# Refining a helical minibinder against a DUF2147 protein

The target is a DUF2147 domain-containing protein from Acidobacteriaceae, and the binder is a helical design of 90 residues. All structures and binding effects described here are computed, not measured.

Target sequence: MRCKSAVLLVGLMVCSTVLRAQKSTLLGDWREPTGSVLRIGYCGTEVCMKIISVSAHAPATVDIHNLNPGQRNRALCNLEIGSHFSLTDPTHASGGALYDPKSGRTYHGTMSVEGNDLKLRGYIGAPIFGKTETWHRVSEKIAVCASNGGR

Starting binder sequence: NEEEEEELEKAIIKEYQKMGRALAREILKESKEEQKKLFKAVMLTLIAIISALKKKAEKAEGKERRRLELMIEVAKEFWIDFHIVIKAAN

The predicted pose of the binder on its target:
């Protein structure tokens, strides 16, 4: 009876958590320092982000700084640059990967929301090497990348 | 004068990025056993440096604080480019 009760309670908690976790403040559109806009959304039970508008000041519309030469012709528009994030609460996500097309570097990432600011911390190797960027929530309608029909 | 200072800081960062890549390329000339030892030594040395600089920066103000913060950024940029070169070879 105690084992059956514990399994039932855990099942109920998991169910409730999944249903309530859908209202994270991380979700939405965010402008990064060079002017591009990223959309954060769910990808299954994880949180992901993709480029939905490339800055007019970007030096290219393709991923020219990718460390793999075979990937340099891929479009920046609709490129997924954040993946595998897990919500730790409605304003925080961790355990993700962040790709930066400006440098071709991939970081271990965490995110947190403070009002209309998104704090992204990325590191390579150990967390002490981490760097933080601040993105700003976009609430107005913007011109977005053309749909690719699958994402 | 402020713009001249920012351009000098960017130049310093770029030089340390180059130094990180150069050290990685020298380490890659060693045996795999030696590469692991040297990689760990570089990582632990930079952790110790950044930790010490952060403690000093917490108690510093003005230009001294800015100088310490630049040194922290330089160490992080050295590490990032060093790590990328090592990982690309493995």
């Amino acid at each position: 009876m105690r084992c059956k009760s514990a399994v039932l309670l855990v099942g109920l908690m998991v169910c409730s958590t999944v249903l309530r976790a859908q209202k994270s403040t991380l979700l939405g559109d965010w402008r990064e320092p060079t002017g591009s806009v990223l959309r954060i959304g769910y990808c299954g039970t994880e949180v992901c982000m993709k480029i939905i508008s490339v800055s007019a000041h970007a030096p290219a519309t393709v991923d020219i700084h990718n460390l793999n030469p075979g990937q340099r012709n891929r479009a920046l528009c609709n490129l997924e640059i954040g993946s595998h994030f897990s919500l730790t609460d409605p304003t925080h996500a961790s355990g993700g990967a962040l790709y930066d097309p400006k440098s071709g570097r991939t970081y271990h990432g965490t995110m947190s929301v403070e009002g209309n600011d998104l704090k992204l911390r990325g590191y390579i190797g150990a967390p002490i090497f981490g760097k933080t960027e601040t993105w700003h929530r976009v609430s107005e309608k913007i011109a977005v990348c053309a749909s690719n029909g699958g994402r | 004068n402020e713009e001249e200072e920012e351009e000098l800081e960017k130049a310093i960062i770029k030089e340390y990025q180059k130094m990180g890549r150069a050290l990685a390329r020298e380490i890659l000339k060693e045996s795999k056993e030696e590469q692991k030892k040297l990689f760990k030594a570089v990582m632990l040395t930079l952790i110790a440096i950044i930790s010490a600089l952060k403690k000093k920066a917490e108690k510093a103000e003005g230009k001294e604080r800015r100088r310490l913060e630049l040194m922290i950024e330089v160490a992080k940029e050295f590490w990032i480019d060093f790590h990328i070169v090592i990982k690309a070879a493995n």

The site on the target combines strand residues R105, Y107, R121 and G130 with loop residues L67, I124, G125, A126, I128 and F129. It therefore presents a largely hydrophobic loop alongside positive charges. The starting binder meets it with helix 2, which lies against target I128 and F129, and helix 3, which touches both the loop and target R105. Below, residues belong to the binder unless marked as the target's.

## Candidate 1

The replacements are M to D at position 43, I to W at position 80 and H to Q at position 83. M43 in helix 2 rests on target F129, while I80 and H83 in helix 3 meet target R105 and I124, respectively.

Predicted affinity decreases sharply, and no reliable bound arrangement emerges. Charge beside the hydrophobic loop or crowding by tryptophan could be responsible. The starting design stays.

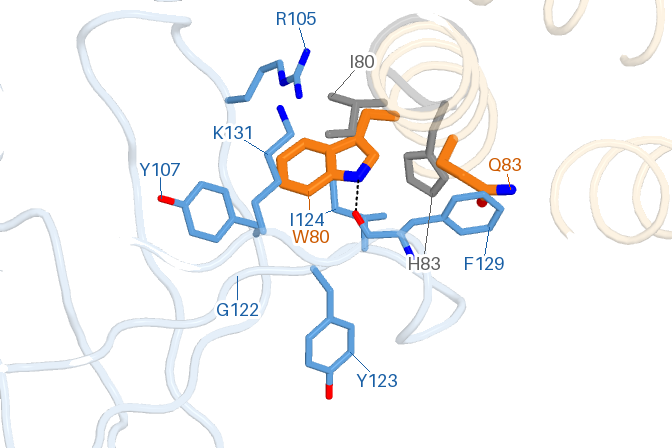
Replacements I to W at position 80 and H to Q at position 83, with old side chains gray, new ones orange and target residues, including R105, I124 and F129, blue. Only one of the repeated predictions is pictured each time, with dashes for its possible hydrogen bonds; the text counts only contacts that most of the models share.

## Candidate 2

This candidate pairs S to K at position 51 with W to F at position 79. S51 in helix 2 grazes target I128. W79 in helix 3 contacts target F129 and hydrogen-bonds to the backbone of target I124.

The modelled interface improves, and both replacements are kept. K51 lies against target I128, F79 fits against target G125 and F129 without the hydrogen bond, and K54 is no longer close to the like-charged target R121. Better nonpolar packing at either position may outweigh the lost bond.

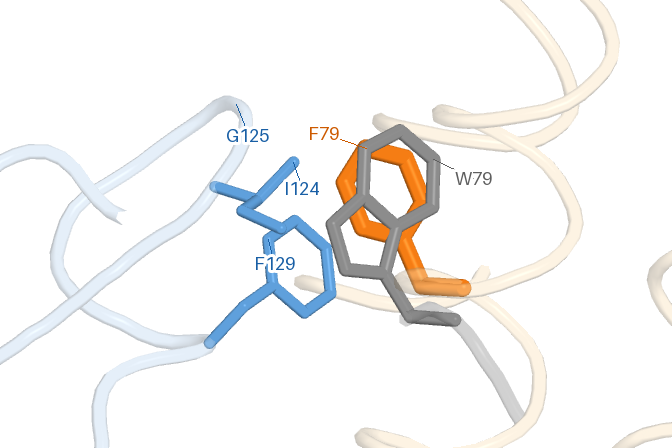
W to F at position 79, with target I124, G125 and F129.

## Candidate 3

Here I to W at position 80 accompanies H to V at position 83. The old residues contact target R105 and I124, respectively.

Computed binding goes down steeply, leaving the binder's placement uncertain, and neither replacement is kept. W80 is shared with candidate 1, which suggests it is too bulky, but both candidates also remove H83.

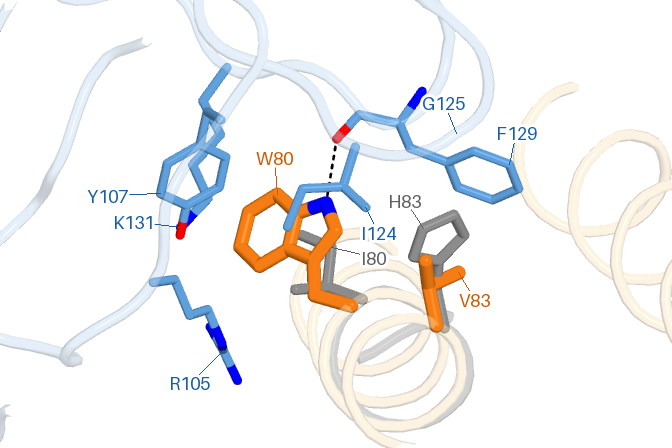
I to W at position 80 and H to V at position 83, near target R105, Y107, I124 and F129.

## Candidate 4

The replacement is K to N at position 76, in helix 3. K76 touches target F129 and hydrogen-bonds to the backbone of target G130.

Predicted affinity increases, making this the best design so far. N76 preserves both interactions and also nestles against target G130, while H83 gains contact with target G125. I47 loses target I128, and E77 loses its salt bridge to target K131. A short, neutral amide probably suits this positively charged neighbourhood better than lysine.

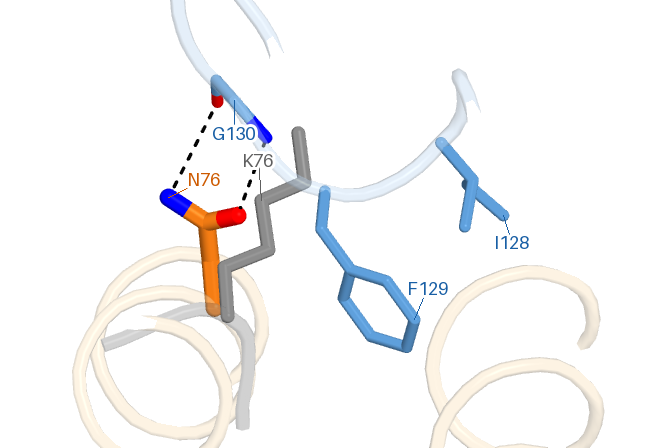
K to N at position 76, with target I128, F129 and G130.

## Candidate 5

Next comes M to K at position 43, where methionine now only brushes target F129.

The modelled interface deteriorates, so M43 stays. K43 makes only glancing contact with target A126 and F129. In this design, its charge may sit beside a nonpolar surface with no partner to compensate.

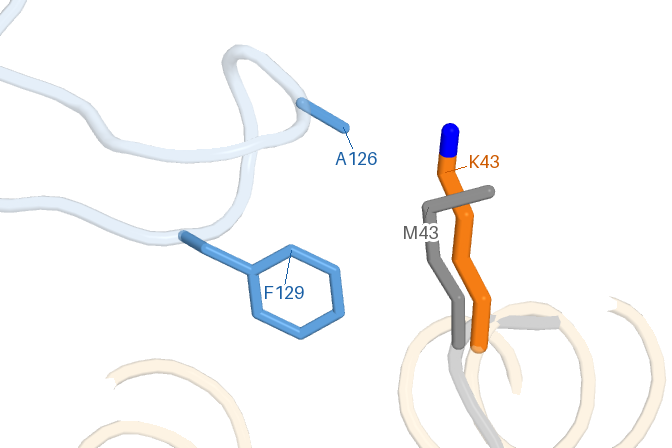
M to K at position 43, with target A126 and F129.

## Candidate 6

This candidate combines M to K at position 43, K to R at position 54 and M to Q at position 71. In helix 2, M43 grazes target F129 and K54 grazes target I128. M71 in helix 3 has no lasting target contact.

Computed binding goes down, and the set is dropped. K43 skims the loop, and Q71 remains out of contact. R54 and I47 settle against target I128, with R54 near the positive target R121. An unpartnered K43 may again be the cost.

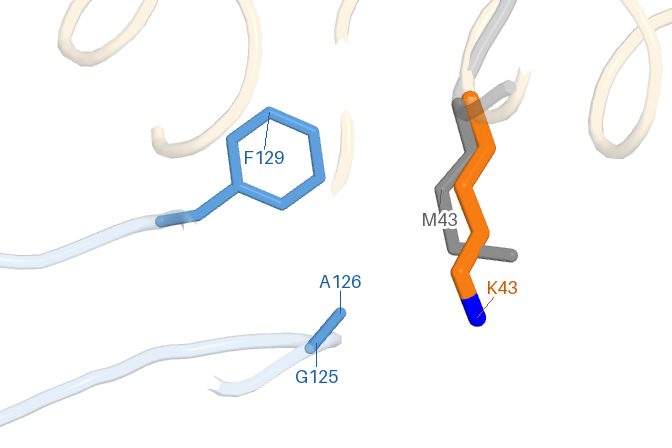
M to K at position 43, with target G125, A126 and F129.

## Candidate 7

Helix 3 receives F to K at position 79 and I to M at position 80. F79 lies against target F129, and I80 against target R105 and I124.

A large decrease in predicted affinity follows, with no dependable model of the complex, and the pair is discarded. Exchanging an aromatic ring for a charge beside target F129 is a plausible cause, though M80 may contribute.

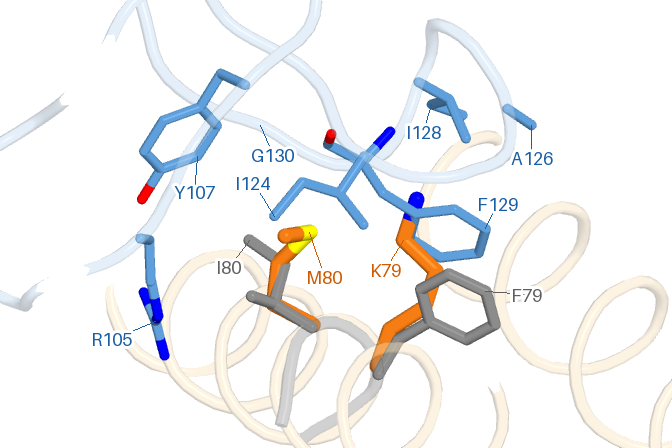
F to K at position 79 and I to M at position 80, overlaid on the earlier design's pose near target R105, I124 and F129.

## Candidate 8

The replacements are E to A at position 7, I to M at position 50 and K to R at position 54. E7 in helix 1 has no regular target partner. In helix 2, I50 contacts target I128 and F129, and K54 brushes target I128.

Computed binding goes up, and all three carry forward. M50 retains both partners, and R54 hydrogen-bonds to the backbone of target I128 despite the nearby target R121. K51 loses its packing against target I128, as does N76 against target F129. The new bond or methionine's flexible fit could explain the gain.

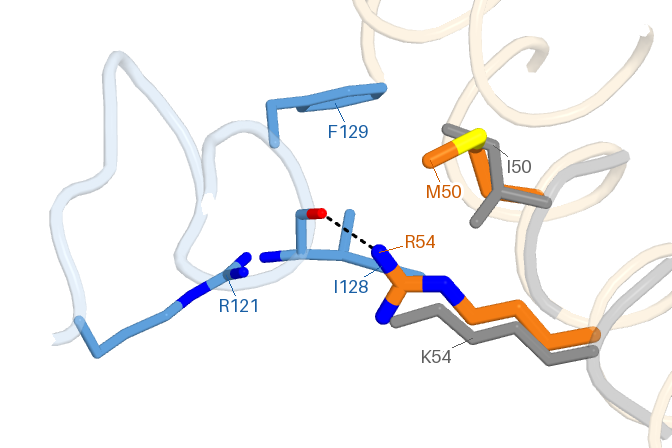
I to M at position 50 and K to R at position 54, with target R121, I128 and F129.

## Candidate 9

D to E at position 81 lengthens a helix 3 side chain that forms a salt bridge with target R105.

Predicted affinity is essentially unchanged, and D81 stays. E81 makes the same bridge, although N76 loses its packing against target G130. The site appears to tolerate either length of acid.

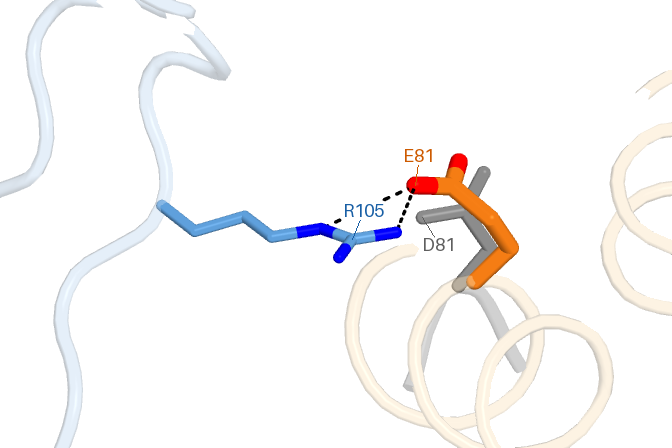
D to E at position 81, with target R105.

## Candidate 10

This candidate makes I to W at position 47, D to E at position 81 and H to N at position 83. I47 in helix 2 touches target A126 and F129, D81 pairs with target R105, and H83 rests on target I124 and G125.

The modelled interface deteriorates severely, with no trustworthy placement, so nothing is retained. Since E81 is tolerated alone, suspicion falls on the bulk of W47 or the loss of H83.

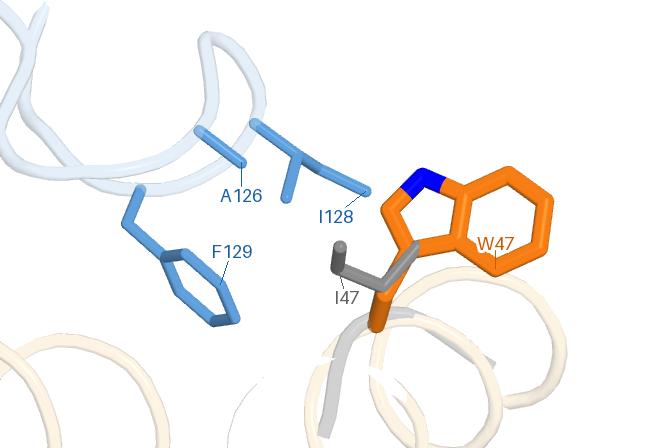
I to W at position 47, overlaid on the earlier design's pose beside target A126, I128 and F129.

## Candidate 11

E to L at position 15 comes with M to K at position 43. E15 in helix 1 makes no persistent target contact, while M43 lightly touches target A126 and F129.

Predicted affinity increases, and this becomes the best design so far. K43 now hydrogen-bonds to the backbone of target G125, a bond absent in candidates 5 and 6, which may compensate for placing a charge there. L15 stays off the interface, but an indirect contribution from it or from the replacements of candidate 8 remains possible.

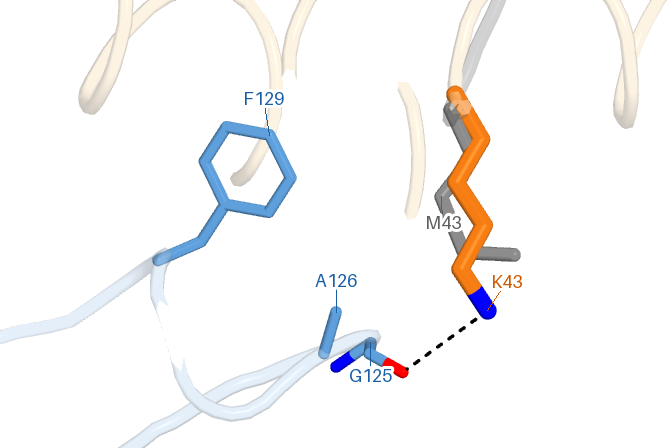
M to K at position 43, beside target G125, A126 and F129.

## Candidate 12

The replacement is M to W at position 50, where methionine lies against target I128 and F129.

Computed binding goes far down and no convincing complex forms, so M50 remains. A space that accepts isoleucine and methionine probably cannot hold a large, rigid ring system.

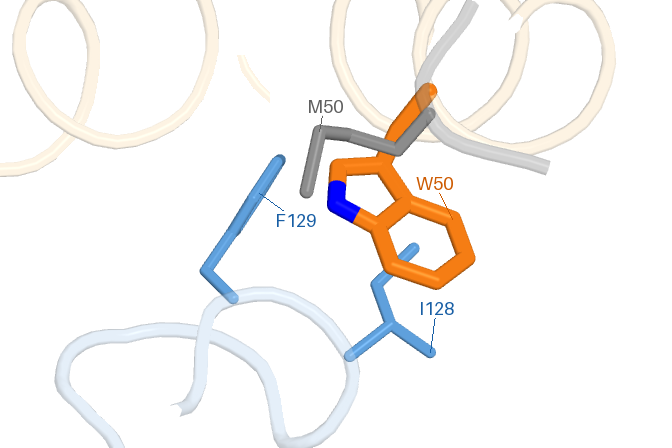
M to W at position 50, with target I128 and F129.

## Candidate 13

R to K at position 67 alters a helix 3 residue without a consistent target partner.

Predicted affinity holds about level, and R67 stays. K67 also finds no partner, while N76 loses its packing against target G130. Conserving charge away from the site probably disturbs little.

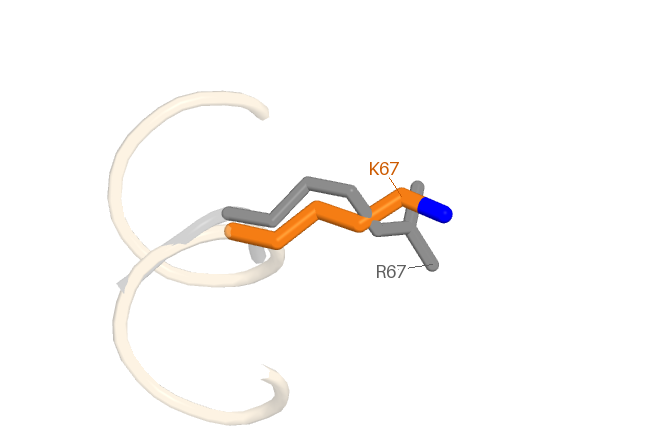
R to K at position 67, with no target residue near enough to draw.

## Candidate 14

Here the replacements are E to T at position 34, in helix 2, and E to G at position 61, in a loop. Neither glutamate steadily engages the target.

Computed binding stays much the same, and the pair is not adopted. T34 and G61 likewise remain out of contact, which likely explains the result.

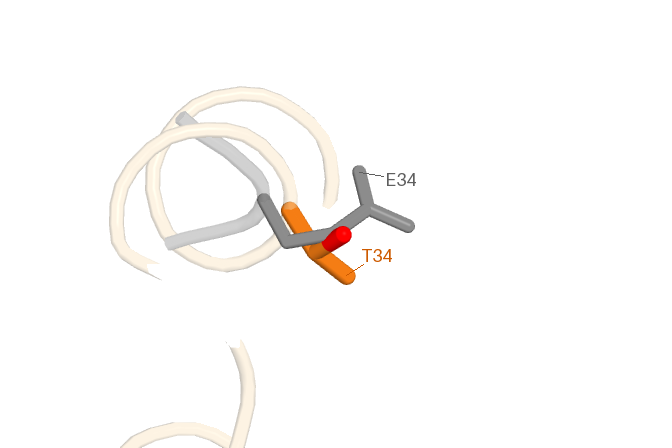
E to T at position 34, with no target residue within drawing range.

## Candidate 15

The replacement is E to Y at position 77, in helix 3. E77 forms a salt bridge with target R105.

The modelled interface deteriorates greatly, and the binder cannot be placed with confidence. E77 is retained. Tyrosine removes the complementary charge and adds bulk, and either could disrupt the fit.

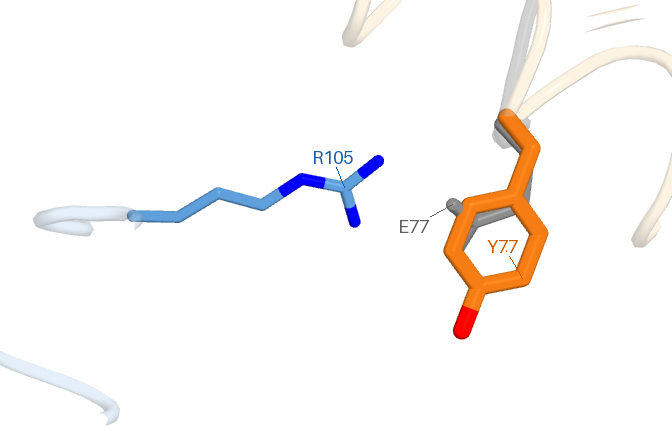
E to Y at position 77, overlaid on the earlier design's pose with target R105.

## Candidate 16

M to K at position 50 joins E to Y at position 77. M50 contacts target I128 and F129, and E77 pairs with target R105.

Predicted affinity decreases heavily, without a credible bound structure, and both are dropped. Y77 alone causes a large loss, so the effect of K50 cannot be read separately.

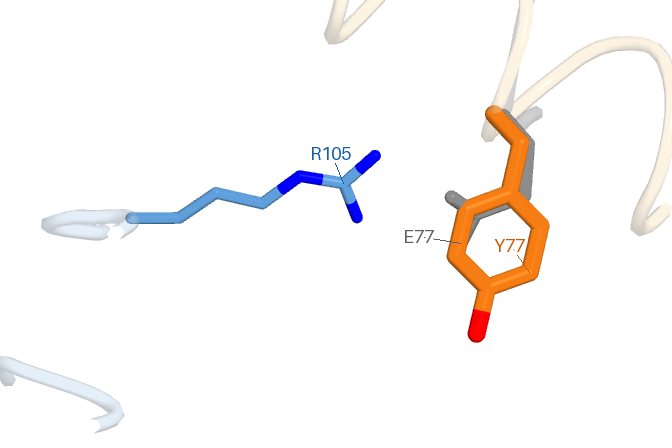
E to Y at position 77, superimposed on the earlier design's pose beside target R105.

## Candidate 17

This candidate makes R to Q at position 54 and N to K at position 76. R54 hydrogen-bonds to the backbone of target I128, near target R121. N76 touches target G130 and bonds to its backbone.

Computed binding goes down, and neither is kept. Q54 touches target I128 without the hydrogen bond. K76 keeps its bond and contacts target F129, which I80 no longer reaches. Candidate 4 suggests that restoring lysine is costly, and losing the R54 bond may add to that.

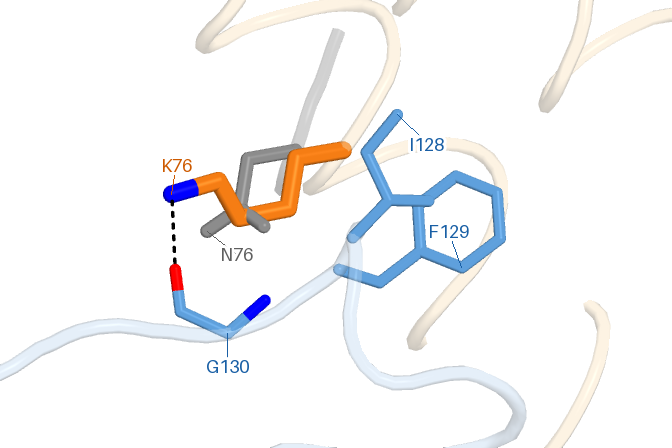
N to K at position 76, with target I128, F129 and G130.

## The final design and what the target wants

Candidate 11 is the best design overall, incorporating the replacements of candidates 2, 4 and 8. Its predicted affinity is far higher than that of the starting design, and its interface is modelled with confidence.

Final binder sequence: NEEEEEALEKAIIKLYQKMGRALAREILKESKEEQKKLFKAVKLTLIAIMKALRKKAEKAEGKERRRLELMIEVANEFFIDFHIVIKAAN

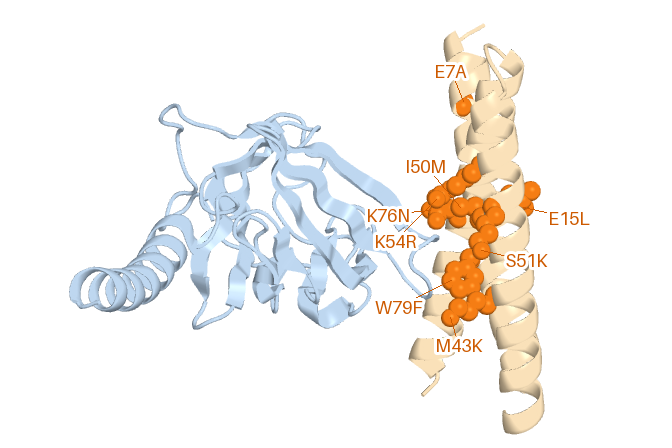
The final complex, with the target pale blue, the binder pale orange and side chains that differ from the start as orange spheres.

The predictions favor a closely fitted hydrophobic surface around target F129, supplied by L46, I47, M50, F79 and I80, with H83 against target I124 and G125. At target R105 they favor acids at positions 77 and 81, where the latter can be D or E, with I80 and I84 packing alongside.

Around that core, the favored designs hydrogen-bond to the target backbone: N76 to target G130, R54 to target I128 and K43 to target G125. Only N76 shows a predicted benefit in isolation, and K43 accompanies a gain only when its bond forms.

The predictions argue against tryptophan at position 50 and tyrosine at position 77. Less certainly, because the replacements come in groups, they also disfavor tryptophan at 47 or 80, aspartate at 43, lysine at 79 and the removal of H83.